User: The target is a head-to-tail stopper protein, and the site spans several strands and nearby loops.

Target sequence: MSLYEQSGVIIRPATTTDRYGNKKRDYGDAAERIPVEQLNVQPSGGSTEDTDDKQVTVTGWLLISAPGTTPDLRETDRIEVDGQVLEVTGKPVRWPSPYEMLHIEAQLKEVA

Starting minibinder, 63 residues in two helices: LTNEQYIMNIMLLIHLYIVLKKYYNKRKAEGASKEVIEALRKALEHLKRRIKKALEGLIRANQ

Folding the sequences together gives this model.
Amino acid sequence: MSLYEQSGVIIRPATTTDRYGNKKRDYGDAAERIPVEQLNVQPSGGSTEDTDDKQVTVTGWLLISAPGTTPDLRETDRIEVDGQVLEVTGKPVRWPSPYEMLHIEAQLKEVA
Amino acid sequence: LTNEQYIMNIMLLIHLYIVLKKYYNKRKAEGASKEVIEALRKALEHLKRRIKKALEGLIRANQ
């Protein structure tokens, strides 16, 4: 049974410094693009279901890697899946524990 | 979430539980430390809670 049929591209930003001395992440042509396979990316039940206006909008996704795979997805990366670029929210979780990494899980959101 | 999205989530969580249970049994047979075995057991309990929560969400969506 194949629950992990999706592929993605990790977009790892390059770090640049603007004219004011601030570090900036560049997700454009300078970014590293790393193919990854065996993913399941699905809408998560985000906070939009709790809004008073009763509008239901999918704003969050849960990425789960196939058991036995631990892609090096990082907190500052973006990932393109199914033609959509998503941003990692928080730190990807290496699960079930740091000592027994079976897969990763990550919360994603639309890029603003 | 739609019914189909809740169902997909539940199927995924059940699959993870099966895989983790097999891994837990394997690590026990290999003589992994009590600390490792306890961490895996807690992860299995956590997965059961995730499955329950997803099922409750599906039920609420159909009330």
């Amino acid at each position: 049974m194949s629950l992990y049929e999706q592929s993605g591209v990790i977009i790892r930003p390059a770090t640049t410094t603007d004219r004011y001395g601030n570090k900036k992440r560049d997700y454009g042509d300078a970014a590293e693009r790393i193919p990854v396979e065996q993913l399941n990316v699905q809408p998560s039940g985000g906070s939009t279901e709790d809004t008073d206006d009763k509008q239901v909008t999918v704003t969050g996704w849960l990425l789960i890697s196939a058991p036995g795979t631990t892609p090096d997805l990082r907190e500052t990366d973006r990932i393109e899946v199914d033609g959509q670029v998503l941003e990692v929210t928080g730190k990807p979780v290496r699960w079930p524990s740091p000592y027994e990494m079976l897969h990763i899980e990550a919360q994603l959101k639309e890029v603003a | 979430l739609t019914n189909e999205q809740y169902i997909m989530n539940i199927m995924l969580l059940i699959h993870l539980y099966i895989v983790l249970k097999k891994y837990y049994n394997k690590r026990k047979a290999e003589g992994a430390s009590k600390e490792v075995i306890e961490a895996l057991r807690k992860a299995l309990e956590h997965l059961k809670r995730r499955i329950k929560k997803a099922l409750e969400g599906l039920i609420r969506a159909n009330q």

How are mutations judged?

Reply: All structures and mutation effects come from computational prediction, not measurement. Each step modifies the current lead, the best design so far, and is compared with it.

User: What does R50N do?

Reply: Binder R50, on helix 2, forms a salt bridge with target E105. With asparagine, computed binding goes down. No reliable pose emerges, plausibly because a short, neutral side chain cannot replace the charge pair.

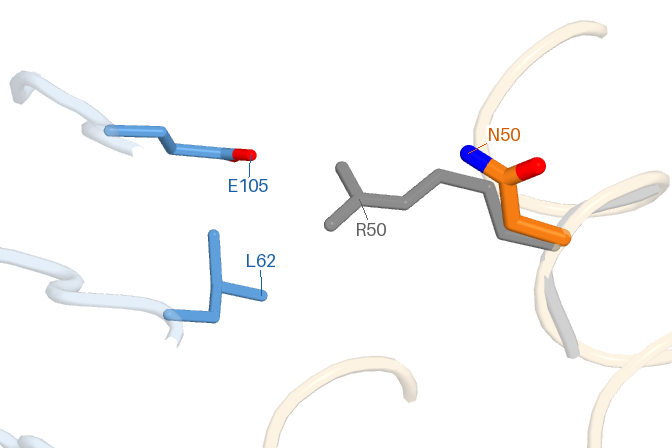
R50N on the earlier pose near target L62 and E105, with the old side chain gray, the new orange and target residues blue. Here and below, any dashes link polar atoms that lie close in one sampled model; the discussion ignores those that don't recur across predictions.

User: And M11I, L16K and V19I together?

Reply: On helix 1, M11 grazes target L3, L16 touches target P67 and H103, and V19 also meets P67. Predicted binding is weaker, and the placement is uncertain. Burying lysine's charge may be costly, though its effect isn't isolated.

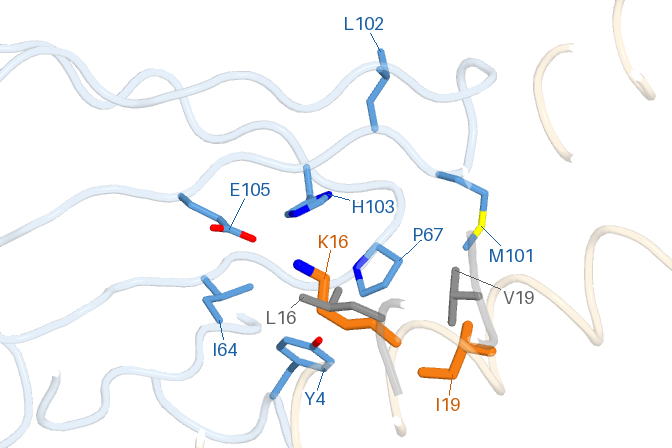
L16K and V19I near target P67 and H103.

User: What about L47A?

Reply: L47, on helix 2, rests against target W95. Computed binding is about unchanged, and the current lead stays. Alanine makes no lasting contact, but binder L40 now meets target P96, perhaps compensating.

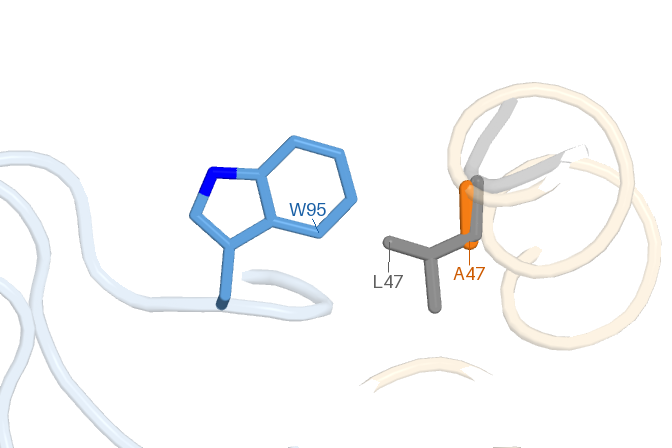
L47A beside target W95.

User: How does V19M fare?

Reply: V19 sits against target P67. Methionine is predicted to diminish binding. There is no dependable pose to inspect, but the longer chain may not fit.

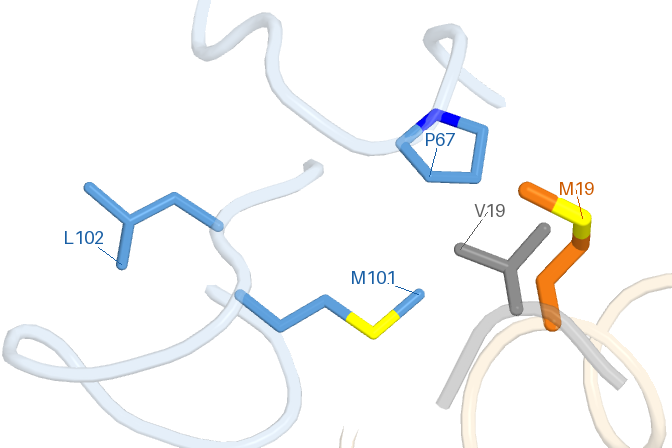
V19M near target P67, M101 and L102.

User: What happens with L20Y?

Reply: L20, on helix 1, touches target W95. The modelled interaction gets far stronger, making this the current lead. Tyrosine nestles among target W95, P96, L102 and H103, hydrogen-bonding to H103 and the W95 backbone. Its ring probably fills the space while its hydroxyl anchors it. Binder N9 and H15 also gain hydrogen bonds to target Q42 and Y4, respectively.

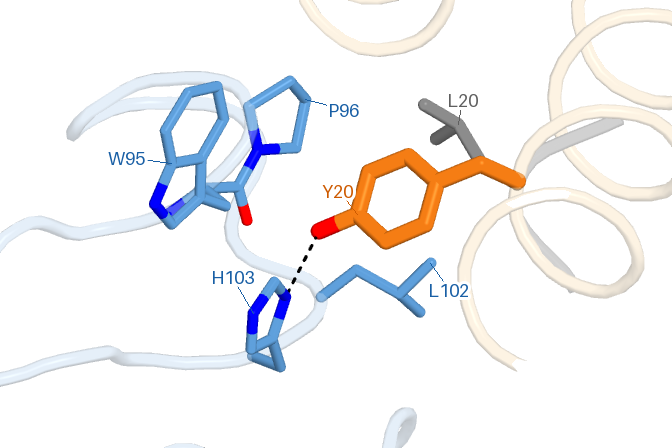
L20Y among target W95, P96, L102 and H103.

User: And M8W, H15V and Y20L?

Reply: On helix 1, M8 brushes target L3, H15 contacts target L3, Y4 and P67, and Y20 occupies the target's W95 pocket. Computed binding drops sharply, leaving no trustworthy pose. Losing tyrosine probably contributes, though the other mutations may too.

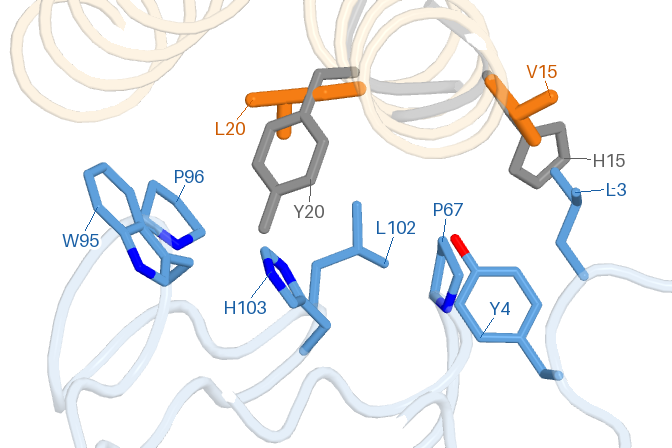
Y20L and H15V on the earlier pose, near target Y4, P67, W95 and H103.

User: What does L40M do?

Reply: L40, on helix 2, leans on target P96. Predicted binding is weaker with methionine. It still reaches P96, but binder Y20 loses its bond to the target's W95 backbone, suggesting that nearby packing is disturbed.

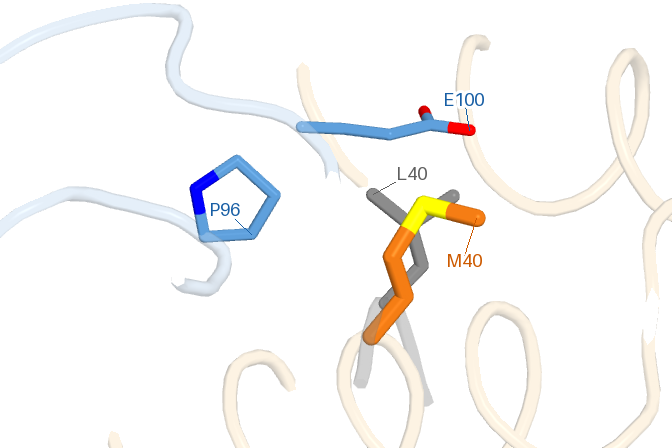
L40M near target P96 and E100.

User: How about L16F?

Reply: L16 lies against target P67 and H103. The modelled interaction gets much weaker. Phenylalanine adds target Y4 and I64 to those contacts, but binder Y20 loses its hold on target W95, and binder N9 its bond to target Q42. The ring may wedge the surfaces apart.

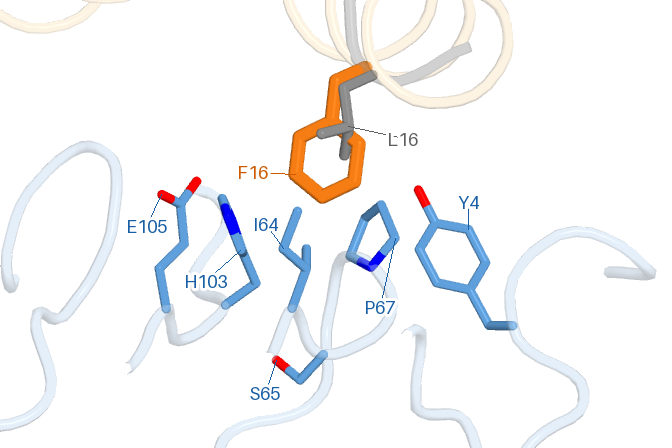
L16F among target Y4, I64, P67 and H103.

User: What about a step combining L12V, V36E and A61K?

Reply: L12, on helix 1, touches target L3, Y4, N40 and I64. On helix 2, V36 meets target E100, while A61 has no regular partner. Computed binding goes up, and all three mutations enter the current lead. V12 keeps those contacts except N40, E36 only skims target Y99, and K61 stays free. Binder R27 loses its salt bridge to target E100, and binder Y20 its backbone bond, so the contacts don't explain the gain.

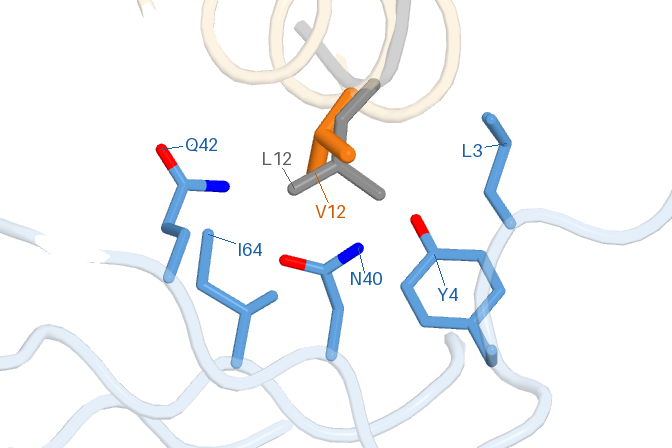
L12V near target L3, Y4, N40 and I64.

User: And M11V, Y20I and L40V?

Reply: M11 grazes target L3, Y20 fills its pocket, and L40 touches target P96. Predicted binding is far weaker, and the binder shifts. V11 meets target L3, while I20 and V40 touch only target P96. The missing ring is a likely cause, though not isolated here.

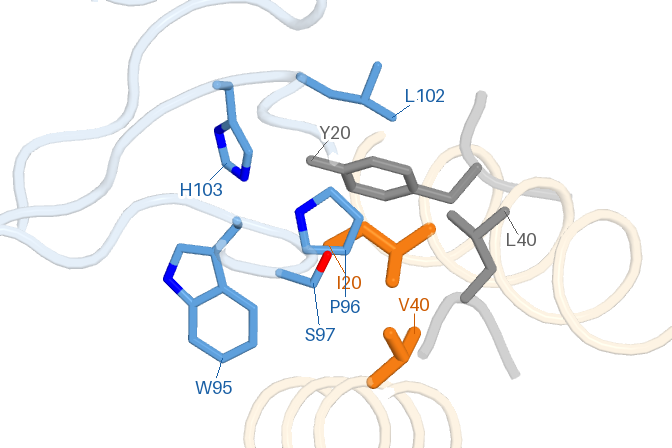
Y20I and L40V near target W95, P96 and H103.

User: What does R50A do?

Reply: R50 pairs with target E105. Alanine is predicted to diminish binding. It makes no stable contact, and binder N9 loses its bond to target Q42. Contacts gained elsewhere apparently cannot replace the salt bridge.

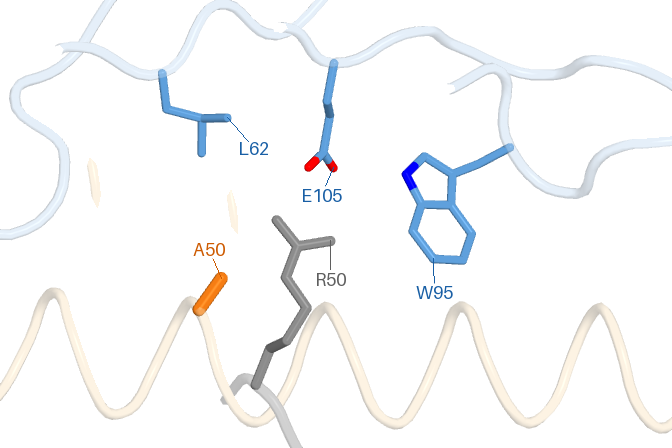
R50A near target L62, W95 and E105.

User: How do N3D, H15E and Y20L fare?

Reply: N3, early in helix 1, has no regular partner, while H15 and Y20 hydrogen-bond to target Y4 and H103, respectively. Computed binding falls steeply. In a shifted pose, D3 stays free, E15 keeps only target L3, and L20 touches target W95 and M101. Removing both rings may unseat the helix.

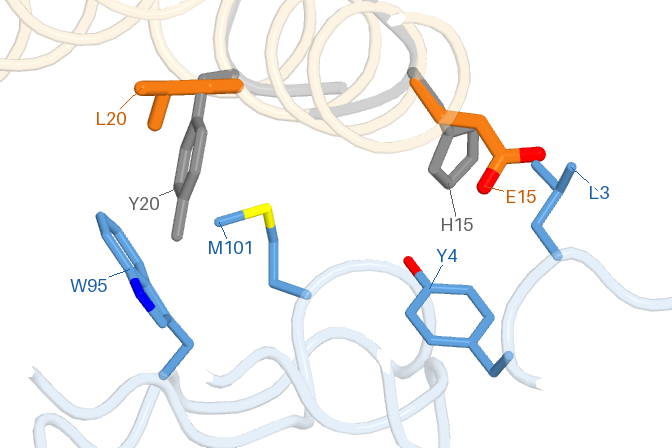
Y20L and H15E near target L3, Y4, W95 and M101, with the old binder overlaid on the new pose.

User: What about N9E, A39L and L47K?

Reply: N9, on helix 1, hydrogen-bonds to target Q42. On helix 2, A39 brushes target Y99, and L47 now lacks a partner. The modelled interaction gets weaker. E9 touches Q42 without the bond, L39 skims target S97, and K47 forms a salt bridge with target E105. The lost bond may outweigh that bridge, but the effects can't be separated.

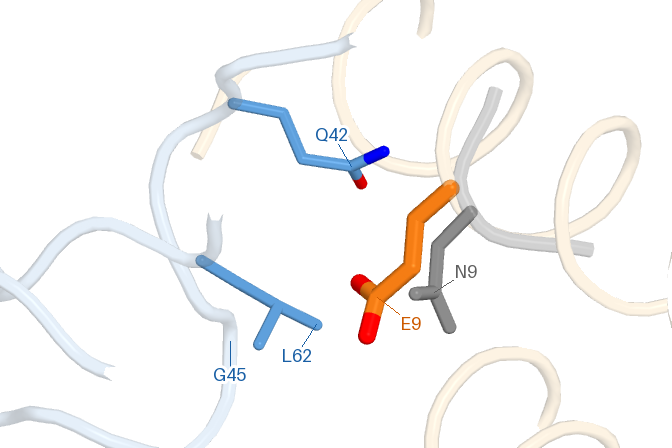
N9E near target Q42, G45 and L62.

User: And Y20I alone?

Reply: Y20 contacts target W95, P96, L102 and H103. Isoleucine is predicted to diminish binding greatly. It finds no lasting contact and the binder moves, suggesting that tyrosine sets the pose.

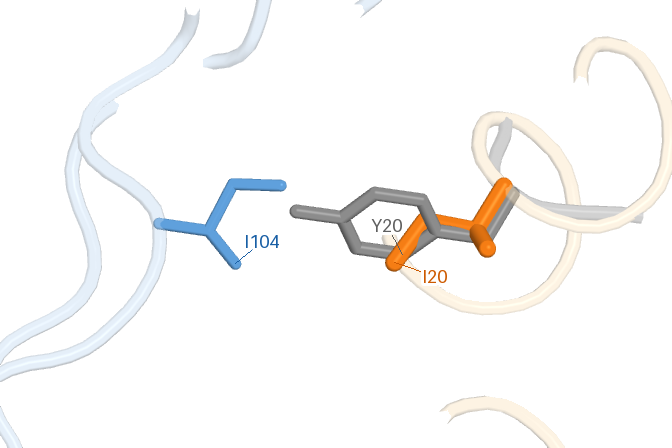
Y20I near target I104, with the old binder overlaid on the new pose.

User: What does Y20V do?

Reply: This removes the same ring and its bond to target H103. Predicted binding is much weaker. Valine meets target W95 and M101 in a shifted pose. Like leucine and isoleucine, it lacks the reach and hydroxyl this pocket seems to favor.

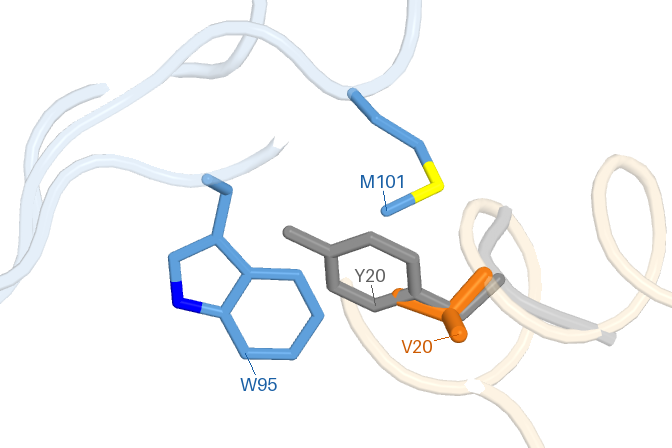
Y20V near target W95 and M101, with the old binder overlaid on the new pose.

User: How about a step with Q5F, V12L and H15N?

Reply: On helix 1, Q5 touches target P43, V12 meets target L3, Y4 and I64, and H15 contacts target L3, Y4 and P67. Computed binding goes far down. F5 keeps P43, L12 trades L3 for target N40, and N15 retains only L3. Losing histidine's packing and hydrogen bond is one plausible cause.

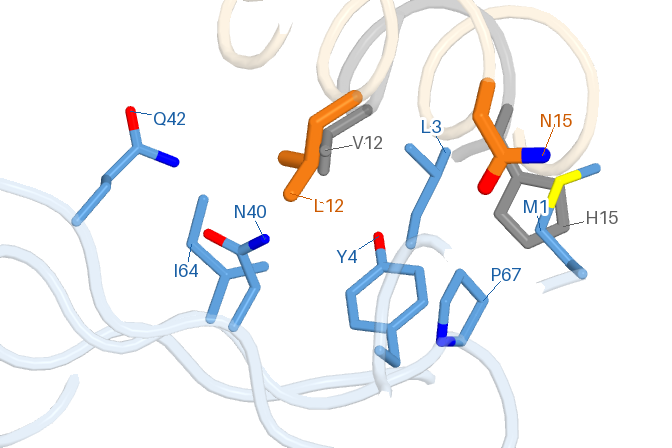
V12L and H15N near target L3, Y4, N40 and P67.

User: And E36V?

Reply: E36 only skims target Y99. Returning to valine is predicted to boost binding, and this becomes the current lead. V36 rests on target E100, binder R27 regains its bridge to E100, and binder Y20 bonds to the target's W95 backbone again. Removing a negative charge near E100 probably relieves repulsion.

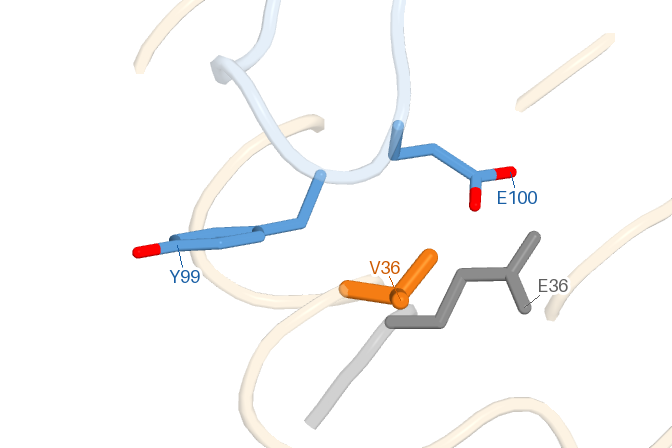
E36V beside target Y99 and E100.

User: What happens with R50S?

Reply: R50 still pairs with target E105. The modelled interaction gets far weaker. Serine holds no contact and, like asparagine and alanine, presumably lacks the necessary length and charge.

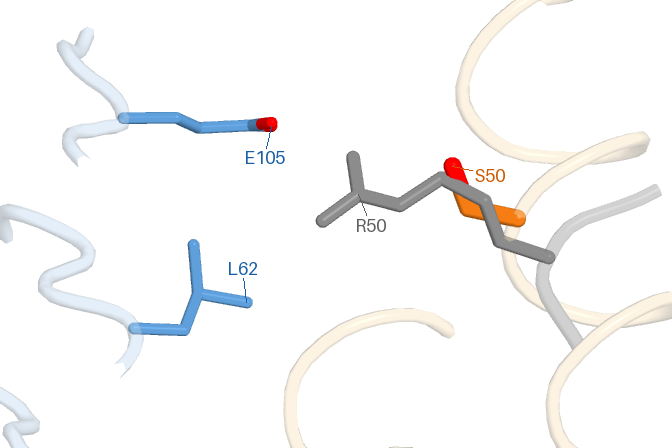
R50S near target L62 and E105.

User: Which design is best overall?

Reply: The one carrying L12V, L20Y and A61K, whose predicted binding is far stronger than the starting design's.

Its sequence: LTNEQYIMNIMVLIHLYIVYKKYYNKRKAEGASKEVIEALRKALEHLKRRIKKALEGLIRKNQ

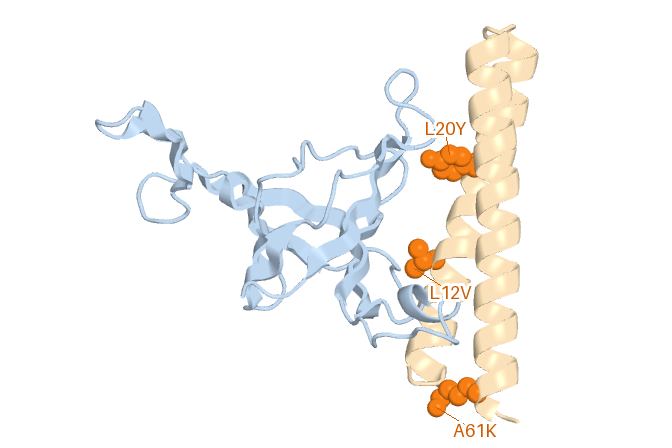
The whole complex, with the target pale blue, the binder pale orange, and L12V, L20Y and A61K as orange spheres.

User: What does this target want from a binder?

Reply: Above all, the predictions favor tyrosine at binder position 20, packed among target W95, P96, L102 and H103 with its hydroxyl hydrogen-bonded. Along helix 1, they favor modest hydrophobic side chains at 12, 16 and 19. Binder N9 and H15 supply hydrogen bonds to target Q42 and Y4, although positions 9, 12 and 15 are only varied alongside others.

The target's acidic residues suit arginines, with binder R27 facing E100 and binder R50 facing E105. On helix 2, valine is preferred at 36 and leucine at 40.

The predictions argue against aliphatic residues at 20, phenylalanine at 16, methionine at 19 or 40, glutamate at 36, and short, neutral residues at 50.